Tuning a minibinder against a Haematospirillum UspA domain

The starting design was a 66-residue minibinder that set a helix and the edge of a small β-sheet against a UspA domain-containing protein from Haematospirillum.

Target sequence: MASFLALMKRLMGIKRPPPLASNPTSALPACTIRGENGLRGFLVLIDETPEIQAVIRYVAWRAYNEAARITLLSVAPSSEQTDWIFVGSRIRYDSVQQAEERLQRAAAEIHRISGVFSQLILREGDTLQEVLSVLDEYRDITIMVTASRPHGEGMAPLIQAVTATSLPVPVTIIPGFLTPVDIDALC

Starting binder: SDRERILKALEKAHNIMVDALKEARKEDGDVDMTSTVYNKKGETLATLELIFSSKGKIFEIELYIN

This is the structural model for those sequences.
Amino acid sequence: MASFLALMKRLMGIKRPPPLASNPTSALPACTIRGENGLRGFLVLIDETPEIQAVIRYVAWRAYNEAARITLLSVAPSSEQTDWIFVGSRIRYDSVQQAEERLQRAAAEIHRISGVFSQLILREGDTLQEVLSVLDEYRDITIMVTASRPHGEGMAPLIQAVTATSLPVPVTIIPGFLTPVDIDALC
Amino acid sequence: SDRERILKALEKAHNIMVDALKEARKEDGDVDMTSTVYNKKGETLATLELIFSSKGKIFEIELYIN
Repeated sequence: MASFLALMKRLMGIKRPPPLASNPTSALPACTIRGENGLRGFLVLIDETPEIQAVIRYVAWRAYNEAARITLLSVAPSSEQTDWIFVGSRIRYDSVQQAEERLQRAAAEIHRISGVFSQLILREGDTLQEVLSVLDEYRDITIMVTASRPHGEGMAPLIQAVTATSLPVPVTIIPGFLTPVDIDALC
Repeated sequence: SDRERILKALEKAHNIMVDALKEARKEDGDVDMTSTVYNKKGETLATLELIFSSKGKIFEIELYIN
């Protein structure tokens, strides 16, 4: 019963309070960007997990269907070099190259799926700080998308990191067990 | 700390929601679940929401962190 009522509220939209569309300069940029008159902008943090493929497929279809913008962020970690000065420099170089390659592959896969082009951002440093920096710099981003880990393996690293601070946009979590057919049906 | 409390609550809520989602998908049903974490002053720290409808083709698991 409650599930059906909430669904009807989302479908109708009329029962929700109208957004404050005339107040684009509010202190909360997410309110302005998330208005029903504005287009959504997806931010995806690209990583090496197999679950990222579900996110890639989800945003490819959702951005196509909504004419939304996709921003892909890859952050090369710098902390891997602390204990191994010689190896640290080489590990850093390989890590940056791998981060860039993952970013390019994700963008290519999104384009292959739905024809949507993505904005690519490569950063080096602390993941949370770079995510917050990107959200502050690119105000058209309205939502982040991430995958969930298998049951019992805890929250994804992104989710763990963002609970340390206020986040100006919501995070959509895609269950990692969804198949490509499942995701196509949901979009 | 508030961070640890939020993480524990989110992990528990997420696991319950994933289980509910799996069952709703098997039954071609619907799910609407919300879990909210508050501080001692009653202010919302985080909200996790699952909305799923098999027939309505709606799926969202969304996390808000204030």

The binder's third strand ran alongside a target strand, with Ile61 and Leu63 making backbone hydrogen bonds to the target's Ile173 and Val171. Its helix stretched from the target's Thr163 past Met155 to Phe177. All structures and binding effects here were computed and would need experiments to confirm them. Each variant was built on the baseline, the best design up to that point, and mutations always refer to the binder.

The first variant combined Lys57→Tyr and Ile61→Ser. Lys57 had grazed the target's Ala185 and Leu186, while Ile61 rested on its Ile173 and Pro175. Predicted binding was far weaker than the baseline's, and both mutations were dropped. No reliable pose emerged. A small, polar serine probably left that hydrophobic patch uncovered, though the tyrosine may have contributed.

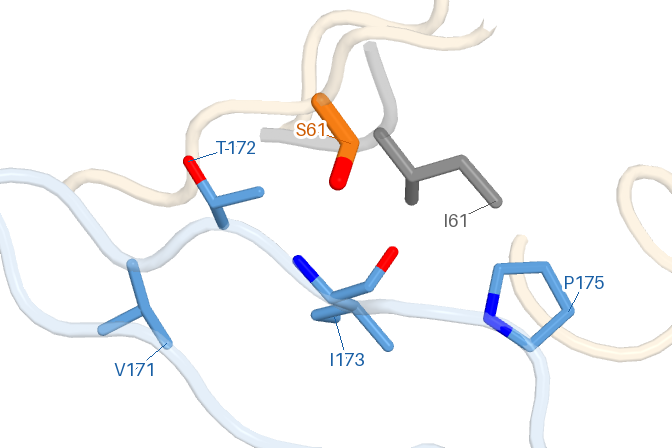
Ile61→Ser near target Val171, Thr172, Ile173 and Pro175, with the old side chain gray, the new one orange and the target blue. Each close-up shows one of several predicted models, with close polar atoms joined by dashes; a bond that most other predictions lack is treated as absent in the text.

Phe52→Tyr and Tyr64→Glu altered two aromatics that lay against the target's Leu186 and Pro170, respectively. This variant was predicted to bind worse and was set aside. Both contacts survived in a shifted pose, and binder Glu62 also reached Pro170. Adding polarity against nonpolar partners may have been the cost.

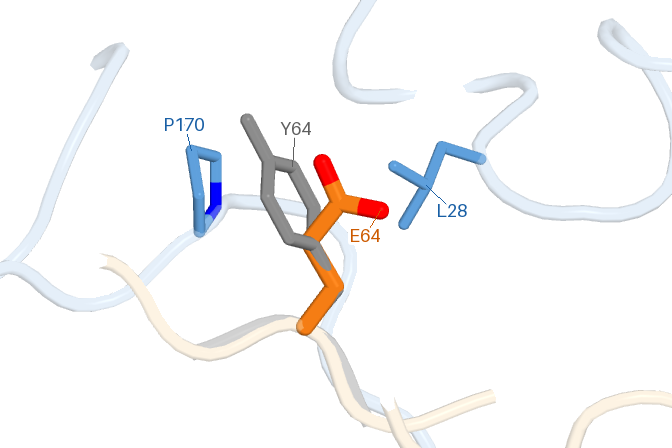
Tyr64→Glu beside target Leu28 and Pro170.

Next came Leu10→Met and Leu63→Phe. Leu10 had lightly touched the target's Met155, Ile159 and Thr163, and Leu63 sat on its Ile159. Computed recognition of the target deteriorated, so both leucines stayed. Phe63 kept the backbone bond and added packing on target Val171, while Met10 only brushed Met155. The ring may have been too bulky, since the binder shifted.

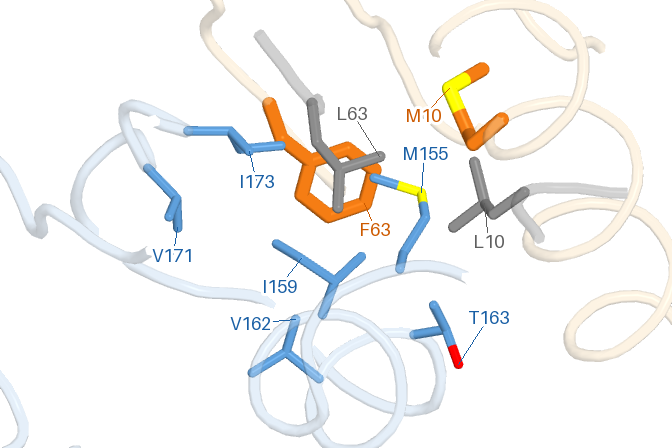
Leu63→Phe and Leu10→Met among target Met155, Ile159, Val162 and Val171.

Asp32→Trp replaced a residue with no consistent target contact, and Glu62→Asp shortened one that skimmed the target's Arg40, Ile143, Val171 and Thr172. The pair gave far weaker predicted binding and was discarded. No convincing pose was found, which such faint original contacts did not explain.

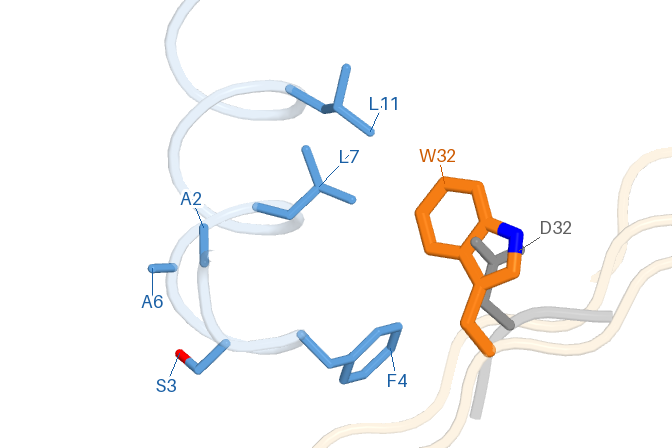
Asp32→Trp with target Phe4, Leu7 and Leu11.

Asn15→Asp came with Ile61→Met. Asn15 had leaned on the target's His151, and Ile61 on its Ile173 and Pro175. The variant was predicted to bind better and became the baseline. Met61 kept the backbone bond and packing with Ile173 but lost Pro175, while Asp15 only grazed His151 and Gly152. As the binder moved, its Leu21 gained target Phe177 and its Glu11 left Gly154. Flexible methionine may have allowed a better seating, but neither mutation was tested alone.

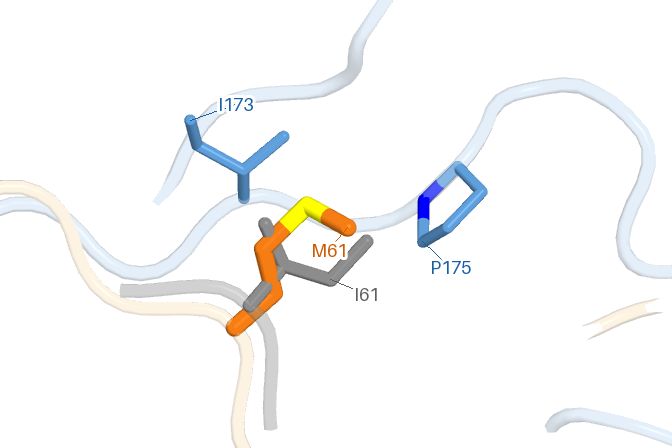
Ile61→Met beside target Ile173 and Pro175.

Glu11→Asn, Arg25→Met and Ser54→Pro followed. Glu11 had rested on the target's Met155, Arg25 formed a salt bridge with its Asp182, and Ser54 sat in a loop without steady target contact. Modelled recognition improved, and all three were carried forward. Asn11 hydrogen-bonded to the backbone of Met155, Met25 spread over the target's Phe177, Leu178 and Asp182, and Met61 reached Pro175. Pro54 stayed clear of the target. The new hydrogen bond and nonpolar packing plausibly outweighed the lost salt bridge, since exposed ion pairs often contribute little.

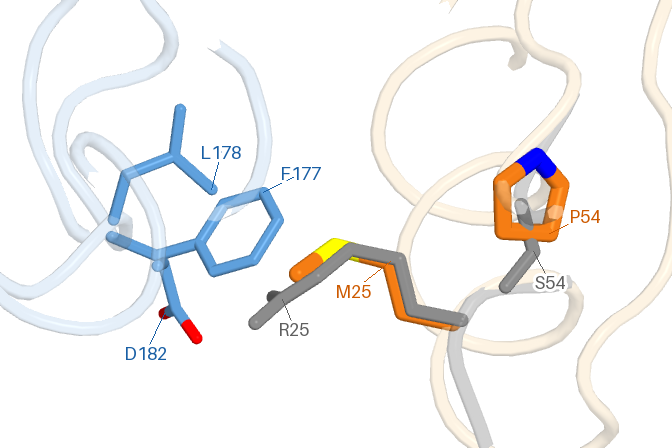
Arg25→Met and Ser54→Pro, shown with target Phe177, Leu178 and Asp182.

Ser53→Ile changed a position with no stable target contact, while Phe59→Val replaced a ring lying on the target's Pro175 and Leu186. Predicted binding was weaker, and the baseline stood. Ile53 just brushed target Ile14, and Val59 held only Leu186. Binder Met61 also lost Pro175, although Leu21 picked it up. Valine was probably too small to fill the ring's place.

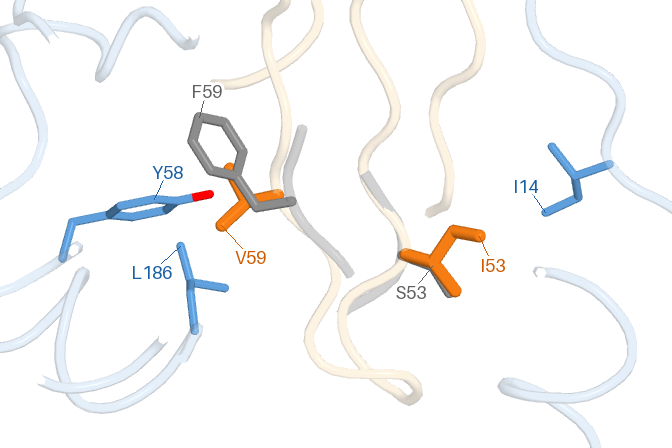
Phe59→Val and Ser53→Ile with target Ile14, Tyr58 and Leu186.

Phe59→Leu changed that same ring over Pro175 and Leu186, this time with Glu49→Trp at a position lacking steady target contact. The variant was expected to bind far worse and was dropped. It had no dependable pose. Losing the flat aromatic surface may have hurt again, but leucine is larger than valine, so size alone would not explain the steeper fall, and the tryptophan may have shared responsibility.

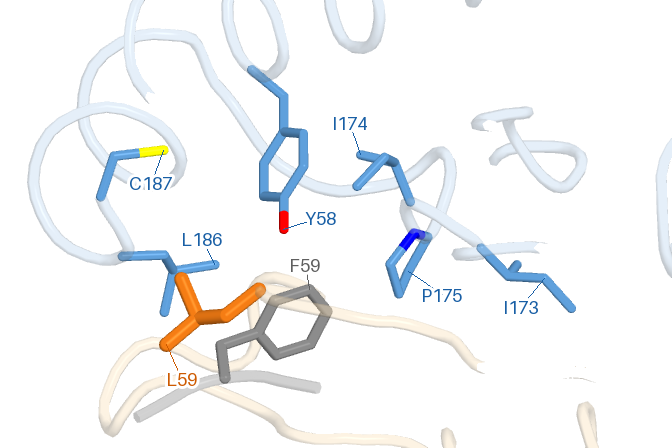
Phe59→Leu near target Tyr58, Pro175 and Leu186.

Asp15→Asn restored a starting residue, alongside Glu27→Ile and Asp30→Glu. Asp15 had skimmed the target loop from Gly152 to Gly154, and the other two had no lasting contacts. Computed recognition declined, and none was kept. Asn15 packed against target Gly152 and hydrogen-bonded to its backbone, but binder Leu63 slipped off Ile159. That loss may have outweighed the added bond.

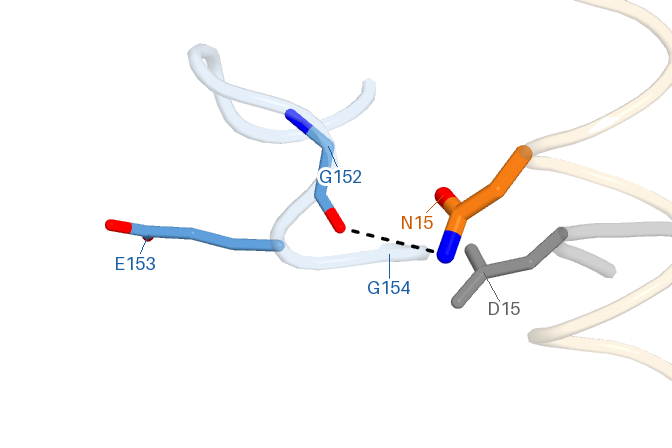
Asp15→Asn beside target Gly152, Glu153 and Gly154.

Lys57→Leu was paired with Ile65→Asn. Lys57 had only a glancing contact with target Leu186, whereas Ile65 lay on the target's Val162 and Thr163 and made a backbone bond to Leu167. Binding was predicted to be far weaker, so the baseline held. No trustworthy pose remained. A polar amide probably suited this largely nonpolar spot poorly, although both variants that replaced Lys57 fared badly, so the lysine may have mattered too.

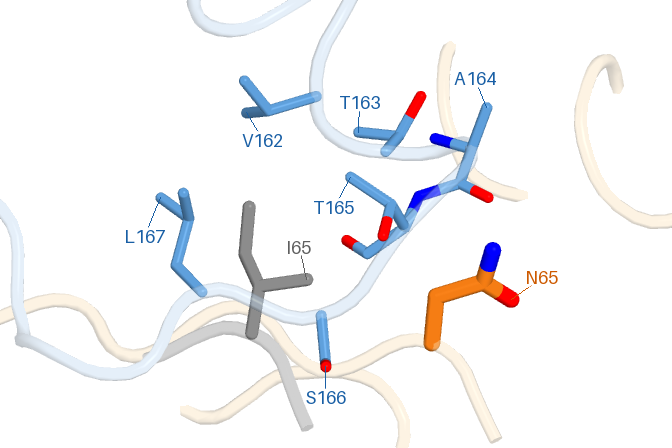
Ile65→Asn near target Val162, Thr163 and Leu167.

Met25→Ile and Met61→Ile swapped two methionines for branched side chains. Met25 had covered the target's Phe177, Leu178 and Asp182, and Met61 its Ile173 and Pro175. The variant was modelled to bind worse, and the methionines stayed. Ile61 kept its partners, but Ile25 reached only Phe177. Binder Phe59 gained Leu178 and Glu62 gained a hydrogen bond to Thr172, evidently without compensating. Methionine's longer reach seemed useful at position 25.

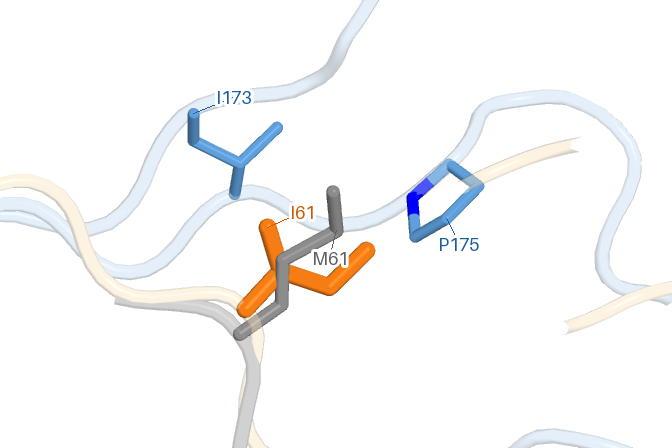
Met61→Ile against target Ile173 and Pro175.

Glu60→Tyr and Asn66→Leu lay at the margins, where Glu60 had no regular target contact and Asn66 grazed target Ser166. Predicted recognition worsened, and both were left behind. Tyr60 met target Arg16 in a shifted pose, and Leu66 still only grazed Ser166. These contacts offered no clear explanation.

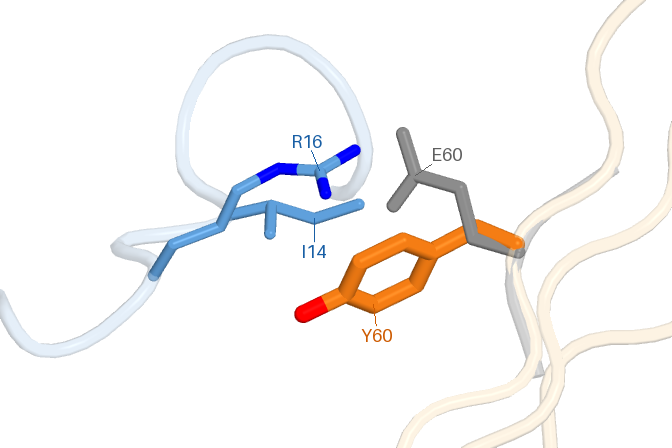
Glu60→Tyr with target Ile14 and Arg16.

Another variant combined Arg3→Thr, Met25→Asn and Met61→Phe. Arg3 by then rested on target Ala164, while the methionines covered the target's Phe177 and Ile173 patches. Computed binding was far weaker, and the set was rejected. Thr3 touched target Thr163, Asn25 lost steady contact, and Phe61 kept only its backbone bond. Despite some new packing along the helix, binder Asn11 lost its hydrogen bond, Leu21 left Phe177 and Leu63 left Ile159. A short polar residue at 25 and a rigid ring at 61 may both have unseated the binder.

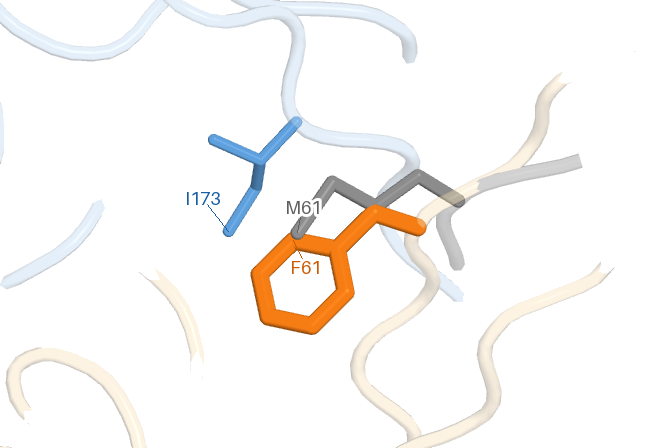
Met61→Phe beside target Ile173.

Met17→Arg changed a helix residue without steady target contact, and Ile65→Val trimmed the side chain on the target's Val162 and Thr163. The variant was predicted to bind better and became the new baseline. Val65 packed on Val162 and Leu167 and retained the backbone bond. Binder Phe59 traded Pro175 for target Tyr58, and Arg3 left Ala164. A smaller but still nonpolar residue may have fitted more snugly at 65, though Arg17, which also stayed off the target, could have helped indirectly.

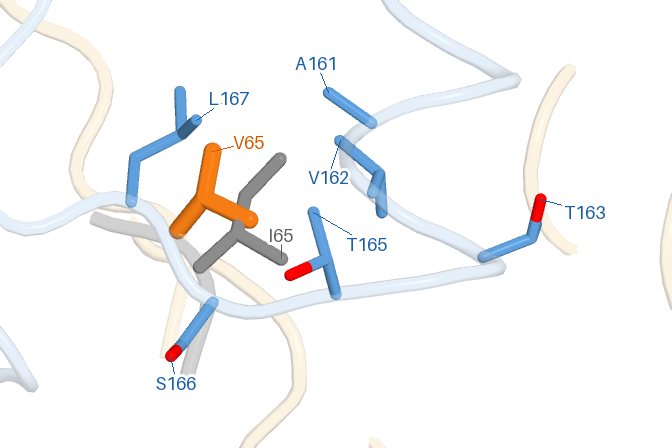
Ile65→Val near target Val162, Thr163 and Leu167.

Leu10→Phe, His14→Gln and Asp32→Ala were tried together. Leu10 now sat on the target's Met155 and Val162, His14 packed on Met155 and Ser148 while hydrogen-bonding to the serine, and Asp32 had no steady contact. Modelled recognition deteriorated sharply, and none was adopted. No credible pose was found. Crowding at 10 and the loss of the histidine ring were plausible causes, though a structural role for Asp32 could not be excluded.

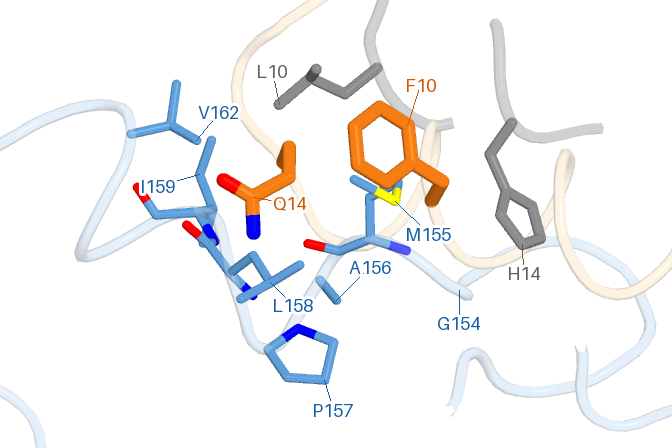
His14→Gln and Leu10→Phe near target Met155, Leu158, Ile159 and Val162.

Leu21→Val and Ile51→Val each removed a carbon. Leu21 had pressed against target Phe177, while Ile51 had no consistent target contact. Predicted binding fell far below the baseline's, and both were discarded. Val21 scarcely reached Phe177, Val51 remained off the target, and binder Tyr64 gained target Leu28 as the pose moved. Valine's short reach and poorer fit to a helix may have mattered, as may looser packing within the binder.

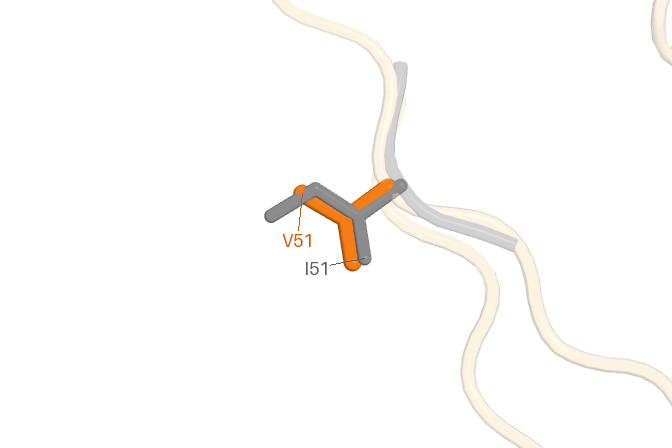
Ile51→Val, with no target residue close enough to draw.

The best design carried Glu11→Asn, Asn15→Asp, Met17→Arg, Arg25→Met, Ser54→Pro, Ile61→Met and Ile65→Val. It was predicted to bind far better than the start, with a confidently modelled interface.

Final binder: SDRERILKALNKAHDIRVDALKEAMKEDGDVDMTSTVYNKKGETLATLELIFSPKGKIFEMELYVN

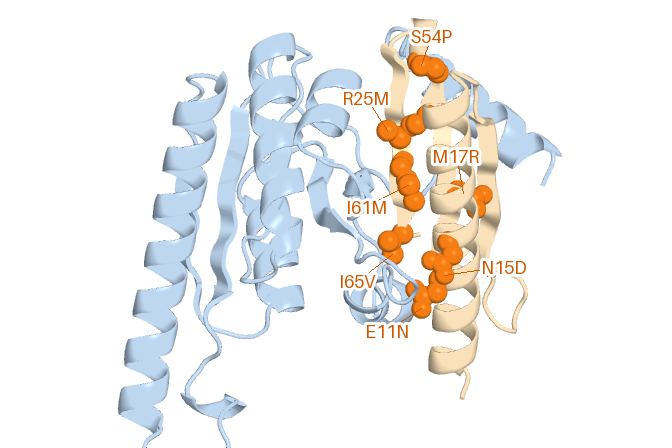
The whole final complex, with the target pale blue, the binder pale orange and the side chains that differ from the start as orange spheres.

Because mutations came in groups, preferences at single positions remained inferences. The predictions favored a binder strand making backbone bonds to the target's Ile173, Val171 and Leu167, lined with flexible Met61, medium-sized Leu63 and compact Val65. They also favored aromatics at binder positions 52 and 59 over the target's Leu186, and at 64 over its Pro170. On the binder helix, they favored Leu10 against target Met155 and Val162, Asn11 and His14 hydrogen-bonding to the Met155 backbone and Ser148, and Leu21 and Met25 long enough to cover Phe177. The changes they suggested avoiding were polar side chains at 25, 61, 64 or 65, bulky rings at 10, 61 or 63, and shorter side chains at 21, 25 or 59.